The target is the DUF721 domain-containing protein from Pseudomonadota.

Target sequence: MKKLSSQIDISILEKAKILEMITKYMTKYTNSQTIYFACNISDSILILGATNSSNLNSARNYQREILKDVNSEFSSLLNKEVKKIKFKIIKDPYI
Starting binder sequence: SEEEEIEEHIRQARETAERMKREGKSKEEIEDFLNLILRILLRMASSEKLMEKVVNAIYEMFKSL

Predicted structure:
Amino acid sequence: MKKLSSQIDISILEKAKILEMITKYMTKYTNSQTIYFACNISDSILILGATNSSNLNSARNYQREILKDVNSEFSSLLNKEVKKIKFKIIKDPYI
Amino acid sequence: SEEEEIEEHIRQARETAERMKREGKSKEEIEDFLNLILRILLRMASSEKLMEKVVNAIYEMFKSL
Repeated sequence: MKKLSSQIDISILEKAKILEMITKYMTKYTNSQTIYFACNISDSILILGATNSSNLNSARNYQREILKDVNSEFSSLLNKEVKKIKFKIIKDPYI
Repeated sequence: SEEEEIEEHIRQARETAERMKREGKSKEEIEDFLNLILRILLRMASSEKLMEKVVNAIYEMFKSL
């Protein structure tokens, strides 16, 4: 029997749509440029990708505001609170 | 693990694409879905090995349209 909490999954289509919504929402921090990407949400952790170290470091400076806004804007769609953001570098977000 | 999560999403994507075909969705709608899933799964993947697995699986689904 799989764990209940790990098996309460939104469909991949719904997850993909939510991740794209978060990606678009991130443009509010960047004067409408798409340089941050929602890569995954798992275990109450949002993984945000940035195209380079400079953009990643800038996002770290907004980390608390981003977390607050994501929960305010998307918590009903997620049915869970996001508790933490992790950052990574992504090489080619547009493939 | 990340690999297990991506493999499950690939399985769900294949199932969803097949359901869209049965529902009479257009080829363009299914291609838009597959492009979305390809983009999202490539962002999830942390290694080139996983990226290759994703590309191969999703392109196989494109070919089956």

Every structure here is a computed model, and every reported effect on binding comes from a computational score of the interface, not from an experiment.

What happens to the starting design, the first incumbent, when a round combines A to F at position 13, in the binder's helix 1, with L to D at position 36, in helix 2?

Prediction: The pair is predicted to weaken binding greatly, so the starting design stays the incumbent. In it, A13 lies only lightly against the target's I12, while L36 rests on A16 and E20. With both replacements the model no longer places the binder reliably, leaving no contacts to compare. One likely reason is that D36 puts a negative charge where a greasy side chain had met the target, close to the acidic E20, though the round cannot separate it from F13.

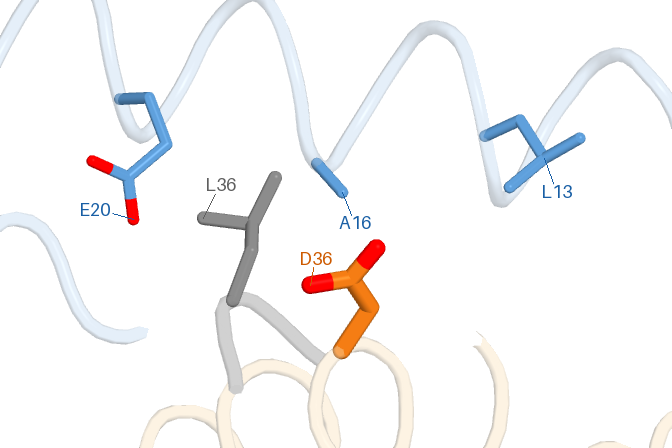
Replacement L36D with target residues L13, A16 and E20; the old side chain is gray, the new one orange and the target's residues blue. Here and below, any dashes link polar atoms that lie close in one sampled model; the text counts only contacts that most of the models share.

What does L to R at position 42, in helix 2 of the binder, do to the incumbent?

Prediction: This replacement is predicted to strengthen binding, and R42 is carried forward. L42 touches the target's I95, and R42 still does, so the listed contacts do not explain the gain. Perhaps a positive charge is welcome here because the target's acidic D92 is close by.

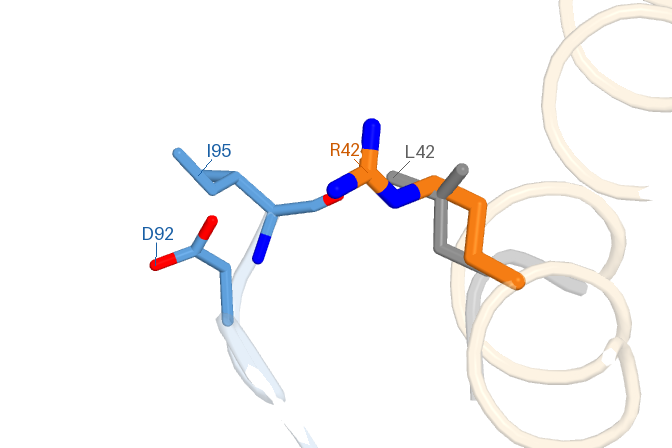
Replacement L42R with target residues D92 and I95.

Next comes M to T at position 44, also in helix 2. How does the incumbent respond?

Prediction: Binding is predicted to weaken greatly, and the incumbent keeps M44. That methionine lies against the target's N40, while its backbone hydrogen-bonds to K88. With T44 the model loses a dependable placement of the binder. Threonine is shorter and more polar, so it probably fills this spot less well.

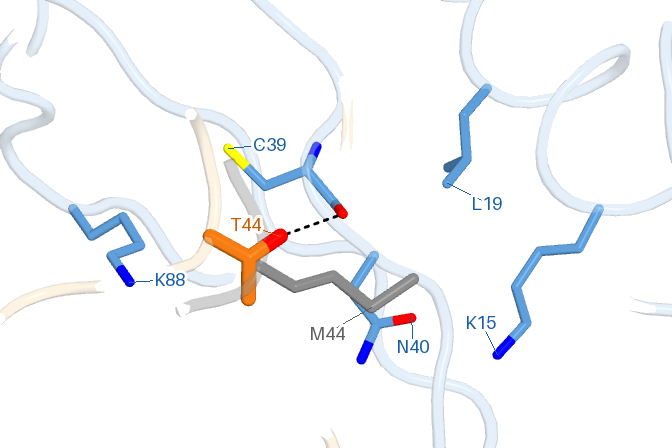
Replacement M44T with target residues K15, L19, C39, N40 and K88.

What if I becomes Y at position 40, in the middle of the binder's helix 2?

Prediction: Y40 is predicted to weaken binding greatly, and the incumbent stands. I40 nestles against A16, L19 and E20 of the target. Y40 keeps A16 and L19, drops E20, and adds contact with K15 plus hydrogen bonds to K15 and N40. More contacts do not mean a better score here; the larger, more polar ring may simply suit the spot poorly.

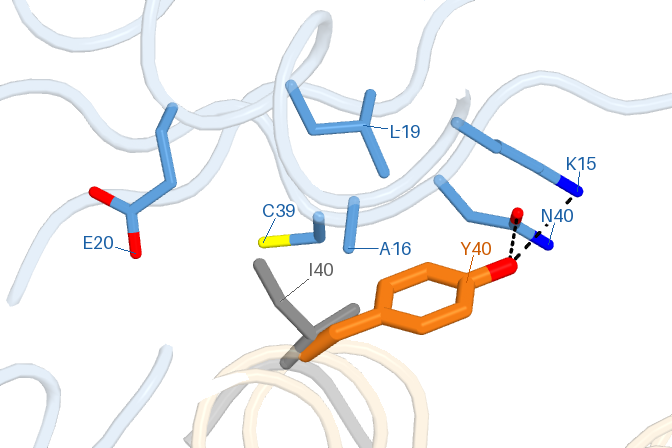
Replacement I40Y with target residues K15, A16, L19, E20, C39 and N40.

Position 43, in helix 2, is the subject of this round: R to I. What follows?

Prediction: A large loss of binding is predicted, and R43 stays in the incumbent. R43 forms a salt bridge with the target's E20, lies along F37 and C39, and uses its side chain to hydrogen-bond to the backbone of P93. I43 touches C39 and P93 and keeps the backbone hydrogen bond to K88, but the salt bridge, the F37 contact and the side-chain hydrogen bond are gone. Neighboring R42 also loses its contact with I95. The likely cause is that isoleucine has no charge to pair with E20.

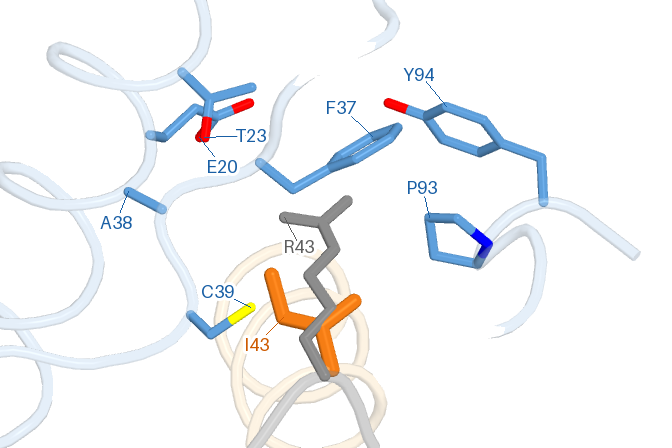
Replacement R43I with target residues E20, T23, F37, A38, C39, P93 and Y94.

Can the incumbent take E to A at position 23, in helix 1, together with R to E at position 42, in helix 2?

Prediction: Together these replacements are predicted to weaken binding greatly, and neither is kept. Position 23 has no steady contact with the target before or after. At position 42, R42 touches the target's I95 and E42 does not, while R43 loses its side-chain hydrogen bond to the backbone of P93. Reversing the charge near the acidic D92 is a plausible cause, although E23A was not tested alone.

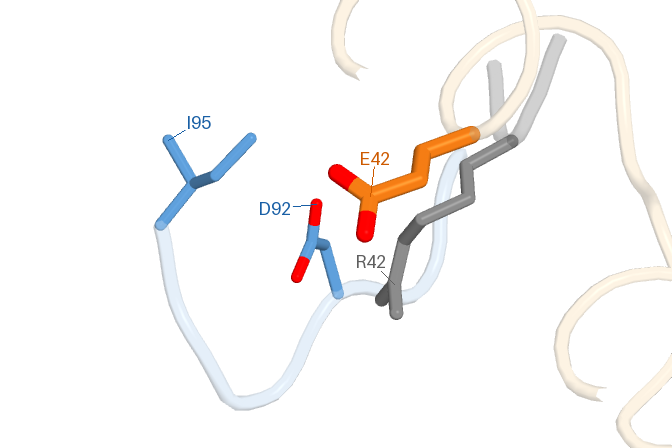
Replacement R42E with target residues D92 and I95.

This round pairs A to V at position 17, in helix 1, with F to V at position 33, in helix 2. Where does that leave the incumbent?

Prediction: The pair is predicted to strengthen binding, and both valines join the incumbent. V17, like A17, has no steady contact with the target. V33 still rests on L13, as F33 did, and L36 gains contact with K17. It seems a smaller greasy side chain is enough to meet L13, but the round does not show which valine brings the gain.

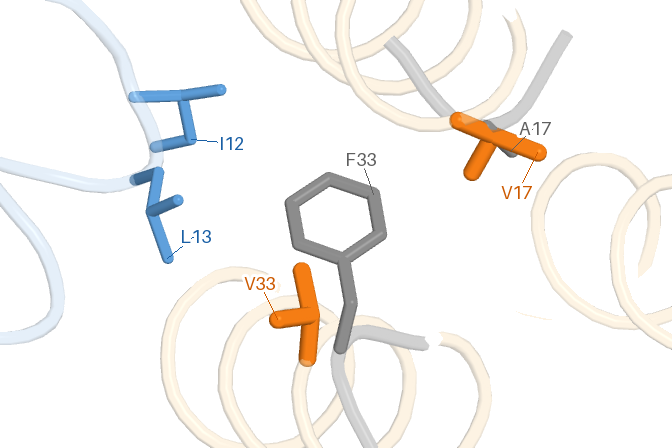
Replacements F33V and A17V with target residues I12 and L13.

Now H becomes M at position 9, in helix 1, and I becomes L at position 40, in helix 2. What is the effect?

Prediction: Binding is predicted to weaken greatly, and the incumbent is unchanged. H9 touches the target's I12 and hydrogen-bonds to K15; M9 keeps only the I12 contact, since its side chain is far less suited to hydrogen bonding. L40 keeps A16 and L19 but loses E20, and M44 loses contact with K15. The two effects cannot be told apart.

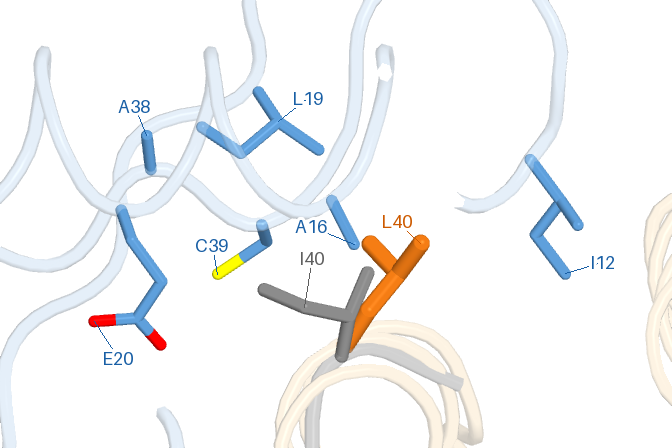
Replacement I40L with target residues I12, A16, L19, E20, A38 and C39.

The same two positions change again, this time H to N at position 9 and I to T at position 40. How does this pair compare with the incumbent?

Prediction: Binding is predicted to stay about the same, and the incumbent is retained. N9 still touches I12 but loses the hydrogen bond to K15, and T40 keeps only A16, giving up L19 and E20. The contacts do not explain why so little changes. They do suggest that losing the K15 hydrogen bond is not, by itself, decisive.

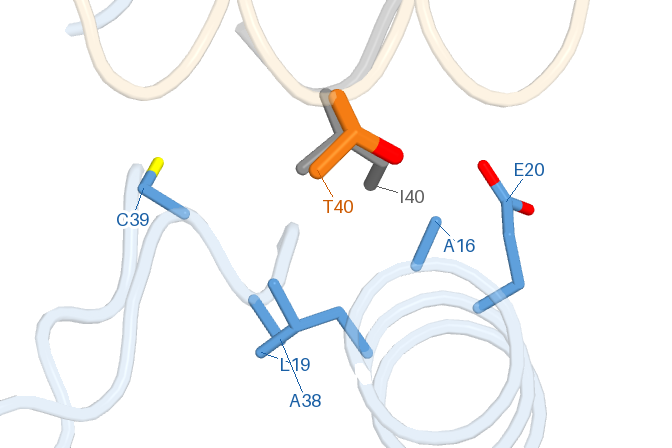
Replacement I40T with target residues A16, L19, E20, A38 and C39.

In helix 1, E to L at position 5 is combined with H to E at position 9. What becomes of the incumbent's binding?

Prediction: A large weakening is predicted, so E5 and H9 remain. E5 makes a salt bridge with the target's K15 and a hydrogen bond to N40; L5 has no steady contact, as expected of a side chain without charge or polarity. E9 keeps I12 and gains a salt bridge with K15, yet that does not rescue the pair. Q12 also loses its hydrogen bond to the backbone of I12.

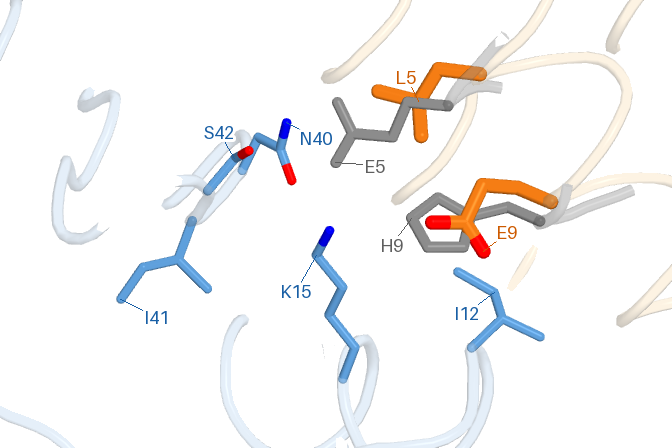
Replacements H9E and E5L with target residues I12, K15, N40, I41 and S42.

What do Q to Y at position 12, in helix 1, and R to Q at position 42, in helix 2, do together?

Prediction: They are predicted to weaken binding greatly, and the incumbent holds. Q12 touches the target's I12 and hydrogen-bonds to its backbone; Y12 reaches S11 and I12 but loses that hydrogen bond. Q42 still touches I95, but without arginine's charge. H9 loses its hydrogen bond to K15, and L36 its contact with K17. Either replacement could be responsible.

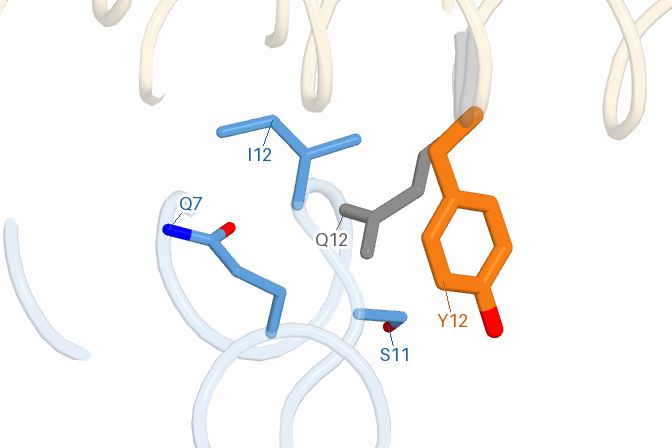
Replacement Q12Y with target residues Q7, S11 and I12.

Helix 1 takes E to D at position 5 and A to P at position 13. Does the incumbent's interface hold?

Prediction: The pair is predicted to weaken binding greatly, and neither replacement is carried forward. D5 loses both the salt bridge with the target's K15 and the hydrogen bond to N40, leaving a faint touch on S42. P13 gains contact with I12, Q12 loses its own, and R39 picks up Y94. Aspartate is shorter than glutamate, which may be why it misses K15, but proline also tends to disturb helices, so the blame stays shared.

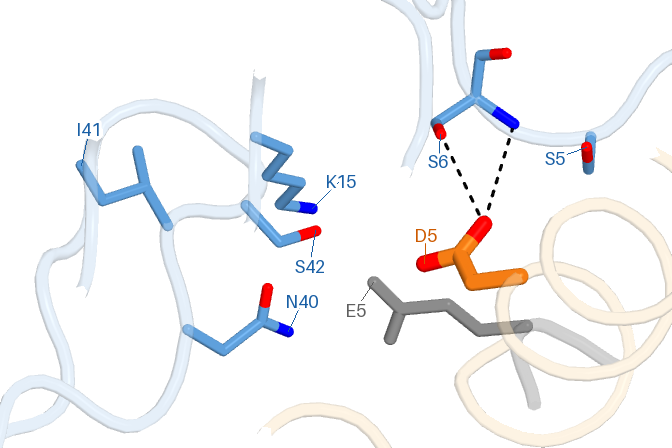
Replacement E5D with target residues S5, S6, K15, N40, I41 and S42.

Position 43 returns, now with R to E. What is the result?

Prediction: E43 is predicted to weaken binding greatly, and the incumbent keeps R43. The whole binder shifts on the target. E43 meets C39, N40 and I47 and hydrogen-bonds to N40, but the salt bridge with E20 is gone. So are E5's links to K15 and N40 and H9's hydrogen bond to K15, while L38, R39 and I40 find new contacts with I95, C39 and I12. Like charges repel, so a glutamate facing E20 is a likely cause.

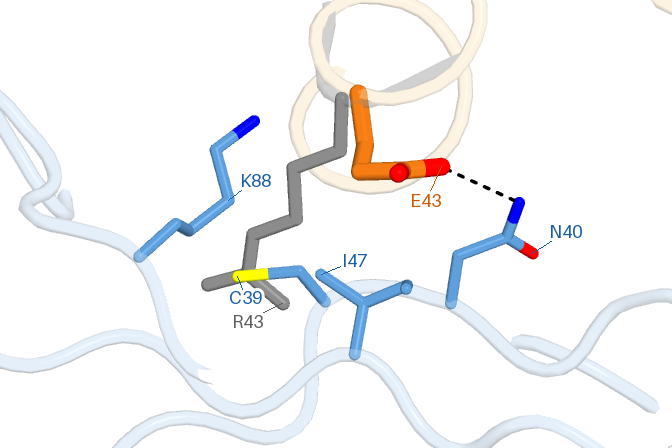
Replacement R43E with target residues C39, N40, I47 and K88, the old binder laid onto the new pose.

Suppose H becomes D at position 9, in helix 1, and M becomes S at position 51, in helix 3. What then?

Prediction: Binding is predicted to weaken, plainly but less severely than in many other rounds, and the incumbent remains. D9 keeps the target's I12 and trades the hydrogen bond to K15 for a salt bridge. Position 51 has no steady contact either way, and M44 loses K15. Opposite charges attract, so the salt bridge looks favorable, and the contacts do not clearly explain the loss.

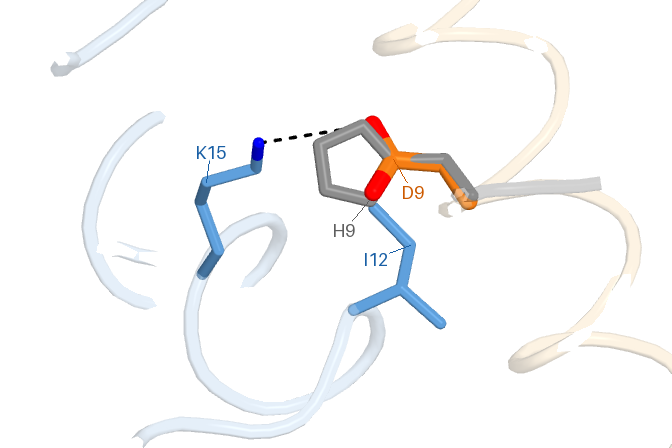
Replacement H9D with target residues I12 and K15.

What do two lysines do, L to K at position 38, in helix 2, and M to K at position 51, in helix 3?

Prediction: The two are predicted to strengthen binding, and both become part of the incumbent. L38 has no steady contact with the target, and K38 only grazes I95; position 51 stays clear of the target throughout. Nearby, R42 gains a side-chain hydrogen bond to the backbone of D92 and R43 gains contact with P93, while M44 loses K15. Lysine probably suits positions that are not buried against the target, but the gain cannot be assigned to either one.

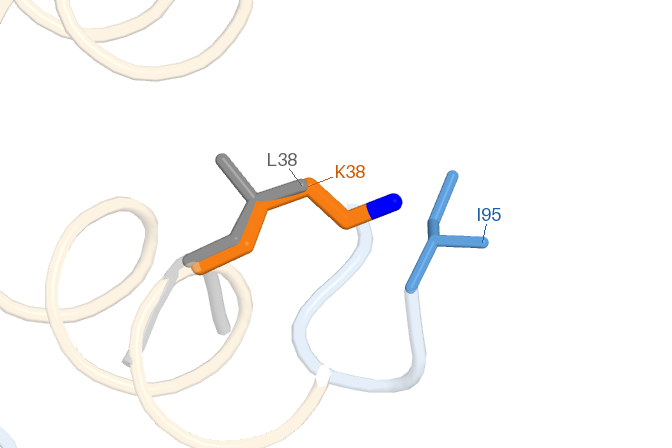
Replacement L38K with target residue I95.

Helix 2 now receives R to W at position 43 and M to L at position 44. How does the incumbent fare?

Prediction: Binding is predicted to weaken greatly, and the incumbent survives. R43 holds E20 by a salt bridge and touches F37, C39 and P93, while M44 rests on N40. With W43 and L44 the model cannot settle on a trustworthy placement, so no new contacts can be read. Tryptophan is large but uncharged, so it cannot replace the salt bridge; the part played by L44 remains unknown.

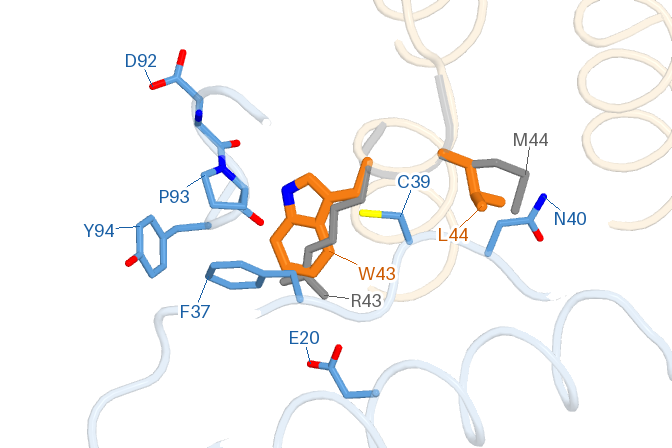
Replacements R43W and M44L with target residues E20, F37, C39, N40, D92, P93 and Y94, the variant laid onto the earlier design's pose.

The last incumbent is the best design overall. It carries L42R, A17V, F33V, L38K and M51K, and is predicted to bind far better than the starting design.

Final binder sequence: SEEEEIEEHIRQARETVERMKREGKSKEEIEDVLNLIKRILRRMASSEKLKEKVVNAIYEMFKSL

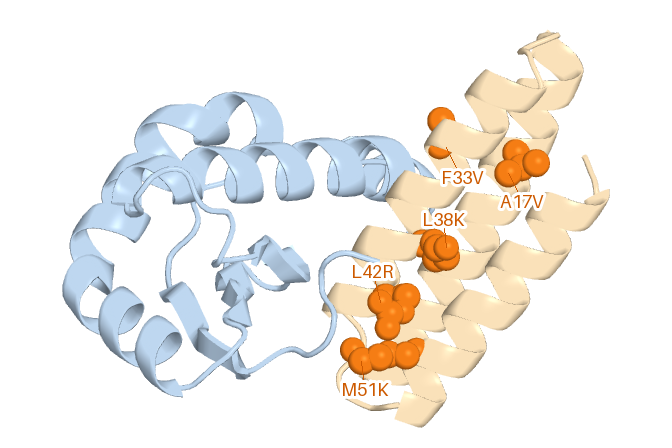
The whole final complex, target pale blue and binder pale orange, with the side chains that differ from the start as orange spheres.

What do the predictions favor in a binder for this target? Above all, arginine at position 43, which meets E20, F37, C39 and P93: isoleucine and glutamate each fail there alone, and tryptophan fails alongside M44L. Arginine is also favored at position 42, near I95 and D92; glutamate and glutamine both do badly there, though always with a second replacement. M44 looks worth keeping, since threonine alone is costly.

Facing K15 and N40, glutamate at position 5 is the safe choice, with leucine and aspartate failing only in pairs. Near I12, Q12 and H9 are best left in place, though H9 has some leeway, since asparagine there, together with I40T, costs nothing clear. Against A16 and L19, position 40 should avoid tyrosine, while the paired results for leucine and threonine leave its exact needs open. Position 36 seems to want a greasy side chain rather than an acid, and at position 33 a modest valine is enough for L13. Away from the contacts, lysines at positions 38 and 51 appear welcome as a pair. The broad caution is to avoid placing negative charge near E20 or D92, and not to judge a replacement by its number of contacts alone.